Recognition of a bacterial HNH nuclease domain by a nanobody

The nanobody covers a surface of a bacterial HNH nuclease domain-containing protein where aromatic side chains, several borne on strands, lie beside a long loop of mixed polar and nonpolar character. All structures and binding outcomes here are computed; none is measured.

Target sequence: MSYSNETIQRVWNKATIVAGYDSSLWRQDQCGAWIYRHSYGLTSEHGWELDHITPKSKGGSDLLSNLRALHWQNNRSKSDGRLVCVVP

Starting nanobody: EVQLVESGGGLVQPGGSLRLSCAASGYSISGYLMGWYRQAPGKGREFVAAIDSRGRTNYADSVKGRFTISRDNSKNTVYLQMNSLRAEDTAVYYCAALLGRGPGELYWGQGTQVTVSS

Folding the sequences together gives this model.
């Protein structure tokens, strides 16, 4: 993991806010999986990672617009670069 | 009842070391994310370190390379080894447990004071 904390925070800020929960600590990825801000890079129950929406192998950039937060299980379940939601 | 009890705080000179302990009772820490937070006078609570059930760790930038979180599930205890202490590390240090499968409650200890002063 080579991303700065600033980049990690900016990608976190793109994740889904859920009313009734502290958005600085809890958000959801685009599959609806709960992610915990301080579990970045961990494979805990709410662990999450940065993902390139368009893979670099297909010309995807490192710009913030091409980065998303994914629960680690959703990130590692991708098929041919395509997101396959396995959690929730 | 879940209880987290921190110990090991104290007064130490800059450059010194301390080891904090967090003894958990009423619940097994196995399988759960554990962490340390701190609160300096006049400031909000700040993340310090987390360790998952597999022993993987995450650190705040301000402590990375100087602090080490660890766990001993057989003793139901989490540790924070603090080296190369600086004045800005002065704070009350809280052990935290993240319980539950959803966005659950963080459980907190009572805190232990760490003071770094010449």
């Amino acid at each position: 993991m080579s991303y700065s904390n600033e980049t990690i925070q900016r990608v976190w800020n793109k994740a889904t806010i859920v009313a009734g929960y502290d958005s600085s600590l809890w958000r959801q990825d685009q599959c609806g999986a709960w992610i915990y801000r301080h579990s970045y890079g961990l494979t805990s129950e709410h662990g999450w990672e940065l993902d390139h929406i368009t893979p670099k192998s297909k010309g995807g950039s490192d710009l913030l617009s091409n980065l998303r937060a994914l629960h680690w299980q959703n990130n590692r379940s991708k098929s041919d670069g395509r997101l396959v939601c396995v959690v929730p | 009842e879940v209880q987290l009890v921190e110990s090991g705080g104290g007064l130490v000179q800059p450059g010194g070391s301390l080891r904090l302990s967090c003894a958990a009772s009423g619940y097994s820490i196995s399988g759960y994310l554990m962490g340390w937070y701190r609160q300096a006078p006049g400031k909000g609570r700040e993340f310090v370190a987390a360790i998952d059930s597999r022993g993987r760790t995450n650190y705040a930038d301000s402590v990375k390379g100087r602090f080490t979180i660890s766990r001993d599930n057989s003793k139901n205890t989490v540790y924070l080894q603090m080296n190369s202490l600086r004045a800005e590390d002065t704070a009350v240090y809280y052990c935290a447990a993240l319980l539950g499968r959803g966005p659950g409650e963080l459980y907190w200890g009572q805190g232990t004071q760490v003071t770094v002063s010449s």

Residues are numbered sequentially along each chain, without an antibody numbering scheme. Edits are always in the binder, and each mutant is built on and compared with the best design so far.

1. The binder with G100A+G102D should bind about as avidly as the starting design, which is retained. In CDR3, Ala100 only grazes the target's Glu45 and His46, as glycine did. Asp102 gives up glycine's backbone hydrogen bond to His46, suggesting that this bond is dispensable.

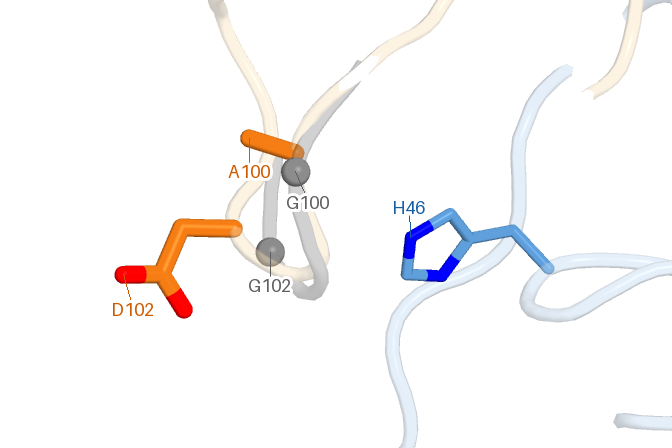
G100A+G102D beside target His46, with old side chains in gray, new ones in orange and target residues in blue. Here and below, any dashes link polar atoms that lie close in one sampled model; the text counts only contacts that most of the models share.

2. With G102S+P103M applied, predicted binding is greatly reduced, and the pair is dropped. The model cannot place this mutant reliably. Previously, the binder's Gly102 bonded to target His46, while Pro103 nestled against target Tyr21, Trp26 and Trp34. Since position 102 has already tolerated a change, suspicion falls on losing proline, though the edits are not separated.

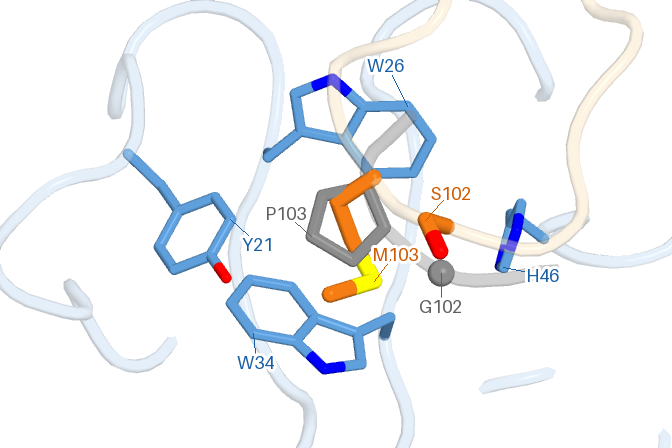
G102S+P103M with target Tyr21, Trp26, Trp34 and His46.

3. The expected consequence of P103T is weakened binding, so proline stays. Again no dependable complex emerges. Proline stiffens a loop and offers a compact ring that stacks well on aromatic faces; threonine, polar and branched, probably serves less well in both roles against the target's tyrosine and tryptophans.

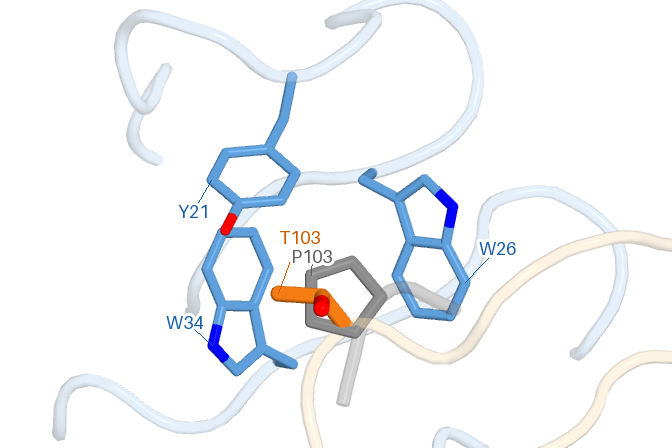
P103T with target Tyr21, Trp26 and Trp34.

4. Modelled engagement by the L33R+R56L mutant wanes sharply, and it is discarded. Its placement is uncertain. Leu33 in CDR1 had rested on the target's Tyr36 and Ser44, and Arg56 in CDR2 had hydrogen-bonded to target Thr43. Burying a charge at 33 could be costly, as could removing a donor at 56.

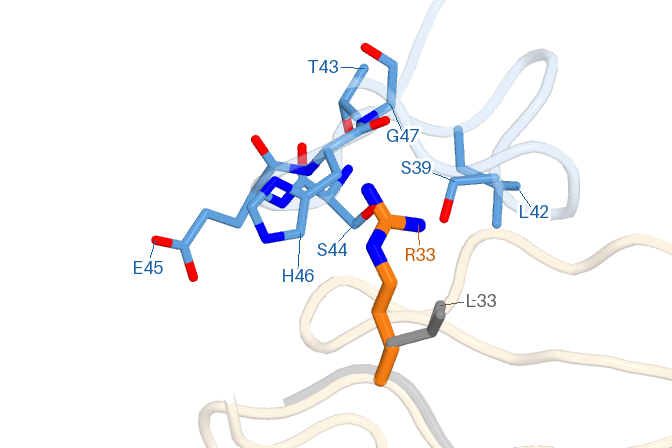
L33R, laid onto the earlier design's pose, with target Ser39 and Leu42 through Gly47.

5. The binder with L106F should bind about as avidly as the best design so far, and is not adopted. In CDR3, Phe106 lies against the target's Tyr36, which leucine only brushed, but the binder's Leu98 loses its packing on that ring. The gain and loss may cancel.

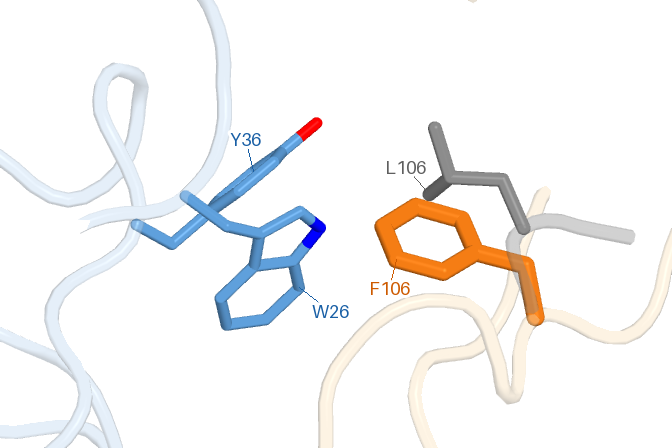
L106F with target Trp26 and Tyr36.

6. With L33F+L106F applied, predicted binding is greatly enhanced, and both edits are carried forward. Phe33 spans the target's Tyr36 and Leu42, where leucine reached Tyr36 and Ser44; Phe106 also meets Tyr36. The binder's Asp52 adds a hydrogen bond to target Thr43, while its Asn58 releases Leu42 and the Tyr40 backbone. Because L106F alone made little difference, the gain points to Phe33, perhaps helped by Phe106. Its broad ring plausibly joins two hydrophobic patches.

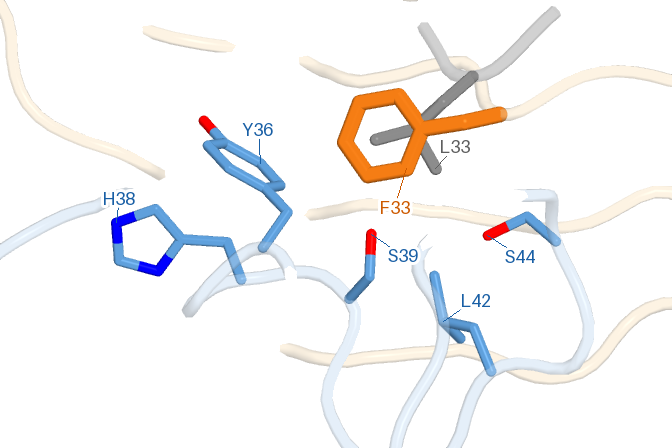
L33F with target Tyr36, His38, Ser39, Leu42 and Ser44.

7. The expected consequence of S53D+R54G is strengthened binding, and this mutant becomes the best design so far. In CDR2, position 53 makes no lasting contact before or after, and Gly54 forfeits arginine's hydrogen bond to target Thr43. These contacts do not explain the gain.

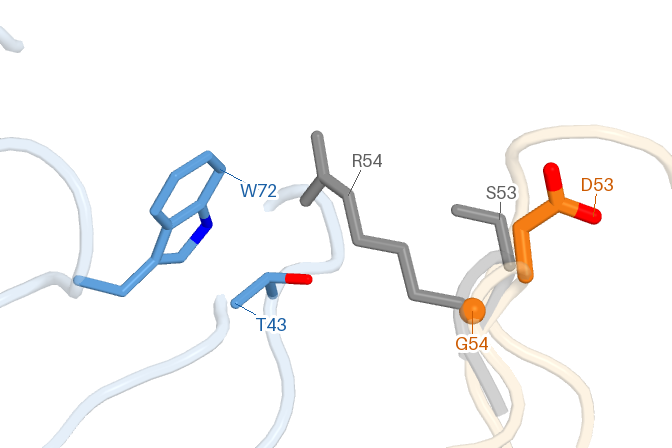
S53D+R54G with target Thr43 and Trp72.

8. Modelled engagement by the I51V+D52Y mutant falls steeply, and it is set aside. No trustworthy binding geometry is found. In CDR2, Ile51 had only skimmed the target's Leu42, whereas Asp52 packed against it and hydrogen-bonded to Thr43, including its backbone. Bulky tyrosine may not fit that polar niche, although the valine is not tested separately.

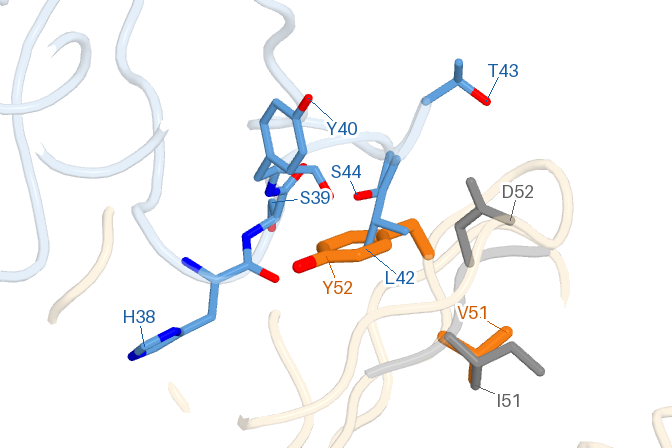
I51V+D52Y, laid onto the earlier design's pose, with target His38, Ser39, Tyr40, Leu42, Thr43 and Ser44.

9. The binder with P103D+F106I should bind far less avidly, and the pair is rejected. Asp103 merely grazes target Trp26, abandoning proline's aromatic cradle. Ile106 hardly reaches target Tyr36, whereas phenylalanine covered both it and Trp26. The binder's Arg101 also loses a backbone hydrogen bond to target His46. Both edits strip nonpolar contact, and either could account for the loss.

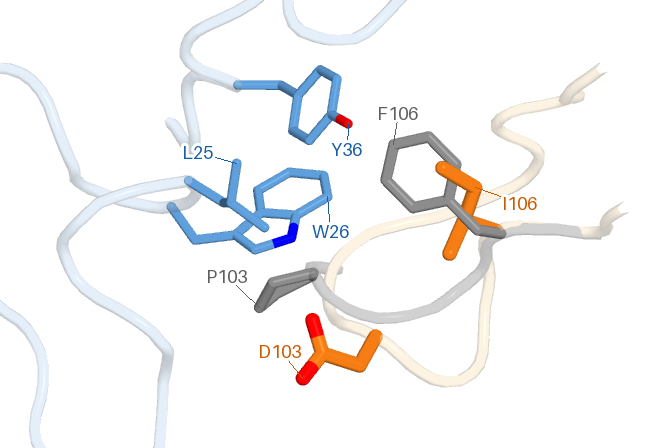
P103D+F106I, with the old binder laid onto the new pose, beside target Leu25, Trp26 and Tyr36.

10. With D52N+F106V applied, binding is presumably much reduced, so neither edit is kept. The modelled complex is unreliable. Asparagine preserves the size of the binder's Asp52 but swaps an acceptor oxygen for a donor group, which could disturb bonding to target Thr43. Valine, meanwhile, may be too short to reach the target's aromatic rings.

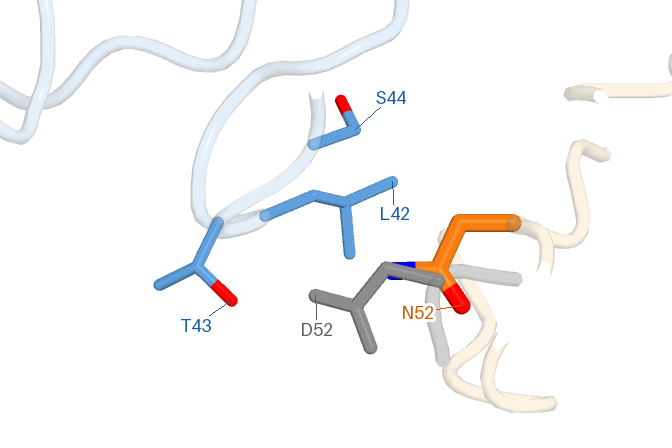
D52N with target Leu42, Thr43 and Ser44.

11. The expected consequence of E105K is strengthened binding, and the edit is carried forward. Neither side chain at this CDR3 position holds a steady contact, and the binder's framework Asp61 loses a hydrogen bond to target Asn5. The contacts offer no explanation; a longer-range electrostatic effect is possible.

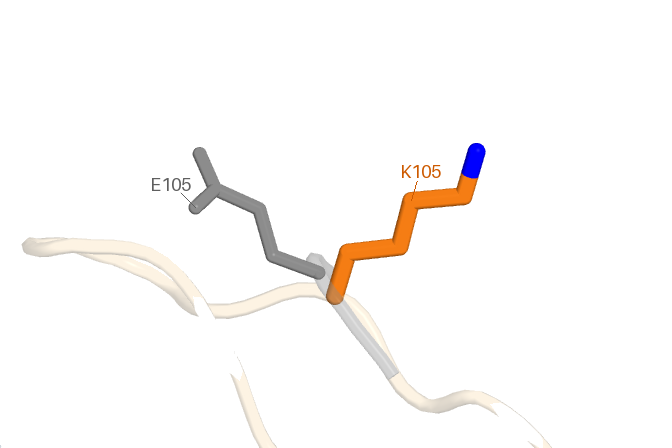
E105K, with no target residue close enough to be drawn.

12. Modelled engagement by the R56E mutant wanes, and arginine is retained. The binder's Arg56 lies near the like-charged target Arg76, but it also hydrogen-bonds to the Gly41 backbone and leans on Leu42. Glutamate scarcely meets either loop residue. Those losses apparently outweigh relief of the repulsion and new contacts from the binder's Phe33 and Gly102 to target Ser39 and His46, respectively.

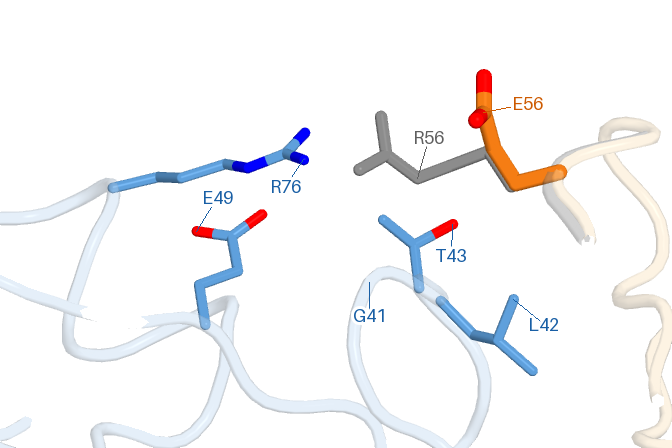
R56E with target Gly41, Leu42, Thr43, Glu49 and Arg76.

13. The binder with G104E+F106N should bind less avidly, and is not kept. In CDR3, Glu104 brushes target Tyr21, where glycine brushed Trp26 and His46. Asn106 gives up packing on target Tyr36 and only skims Trp26. CDR2 hydrogen bonds also shift, with target Thr43 losing one from Asp52 and gaining one from Arg56. Polar side chains may suit this aromatic surface poorly, though neither edit is isolated.

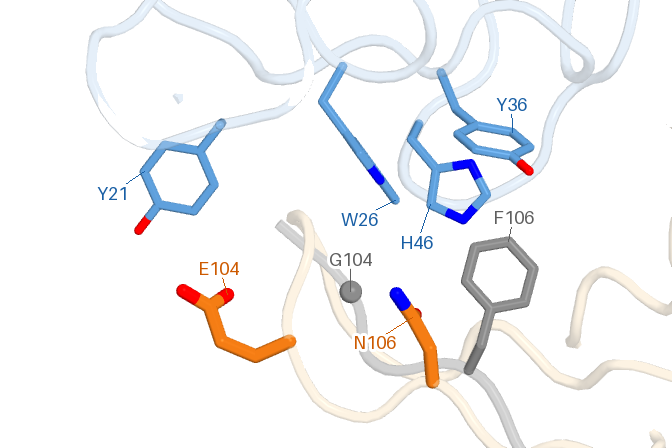
G104E+F106N with target Tyr21, Trp26, Tyr36 and His46.

14. With D52Q+R101N applied, predicted binding is greatly reduced, and the pair is dropped. The binder finds no convincing position on the target. Its Arg101 was by now only lightly touching target Glu45 and His46, so losing the Asp52 bonds to Thr43 seems the likelier cause. Still, every replacement of Asp52 has come with a second edit.

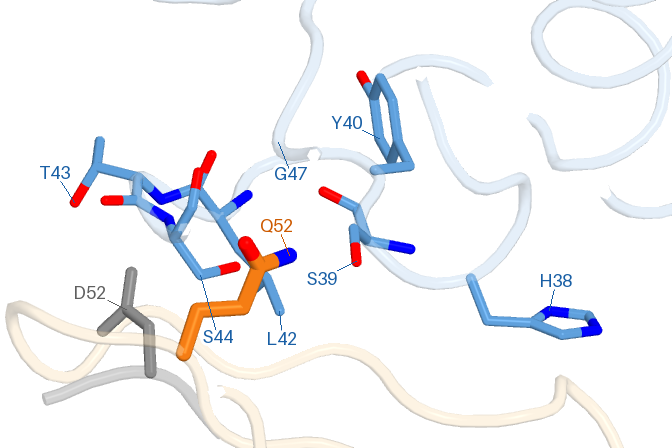
D52Q, laid onto the earlier design's pose, with target His38, Ser39, Tyr40, Leu42, Thr43, Ser44 and Gly47.

15. The expected consequence of L98A is severely weakened binding, so leucine stays. In CDR3, Leu98 fits among the target's Trp26, Tyr36 and His46; alanine barely reaches His46. The binder's Phe106 gains contact with Trp26, while its Arg56 trades target Leu42 for Thr43. The shortened side chain probably leaves a hydrophobic gap that these adjustments cannot fill.

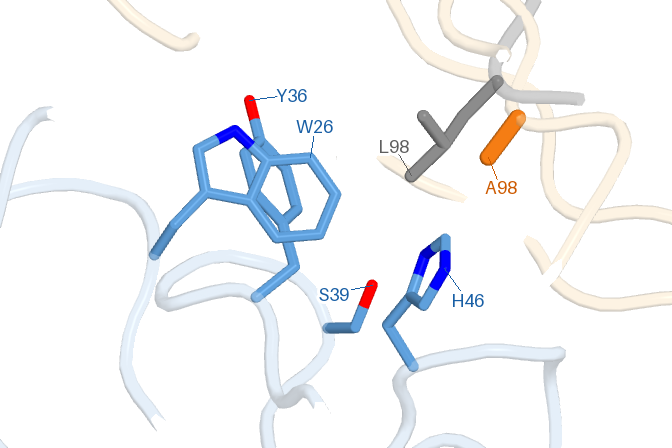
L98A with target Trp26, Tyr36, Ser39 and His46.

16. Modelled engagement by the R56I+G104D mutant drops sharply, and it is discarded. Ile56 keeps the packing on target Leu42 but cannot donate arginine's hydrogen bond to Gly41. Asp104 grazes target Tyr21 instead of Trp26 and His46. Hydrogen bonds regained with target Asn5 and His46 do not appear to compensate, and either edit may be responsible.

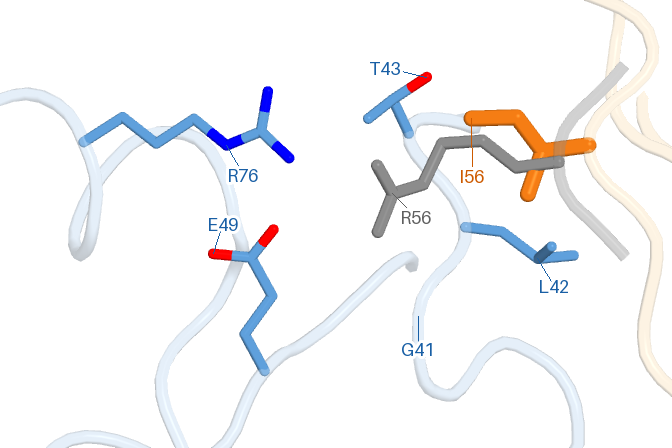
R56I with target Gly41, Leu42, Thr43, Glu49 and Arg76.

The best design overall is mutant 11, carrying L33F+S53D+R54G+E105K+L106F. Its interface is modelled with confidence, and it is predicted to bind far better than the starting nanobody.

Final sequence: EVQLVESGGGLVQPGGSLRLSCAASGYSISGYFMGWYRQAPGKGREFVAAIDDGGRTNYADSVKGRFTISRDNSKNTVYLQMNSLRAEDTAVYYCAALLGRGPGKFYWGQGTQVTVSS

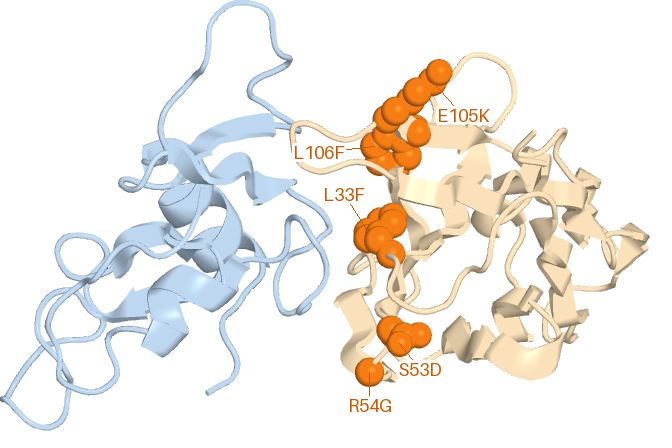
The whole final complex, with the target in pale blue, the binder in pale orange and side chains that differ from the start as orange spheres.

The predictions favor a binder that covers the target's aromatic residues with well-fitted nonpolar side chains: Leu98 among Trp26, Tyr36 and His46, Pro103 against Tyr21, Trp26 and Trp34, and Phe33 across Tyr36 and Leu42, accompanied by Phe106 on Tyr36. Along the target's loop they favor a short acceptor, Asp52, at Thr43 and a long donor, Arg56, at Gly41 and Leu42. The binder's Tyr37, Phe47 and Asn58 add contacts to target Tyr36 and His38 but remain untested. Asp53 with Gly54, and also Lys105, are preferred without evident direct contacts.

The predictions disfavor shrinking binder residue 98, replacing Pro103, or exchanging Arg56 merely to relieve a repulsion. Less certainly, because the evidence comes from paired edits, they also disfavor replacing Asp52, a positive charge at 33, acidic residues at 104, and small or polar side chains at 106.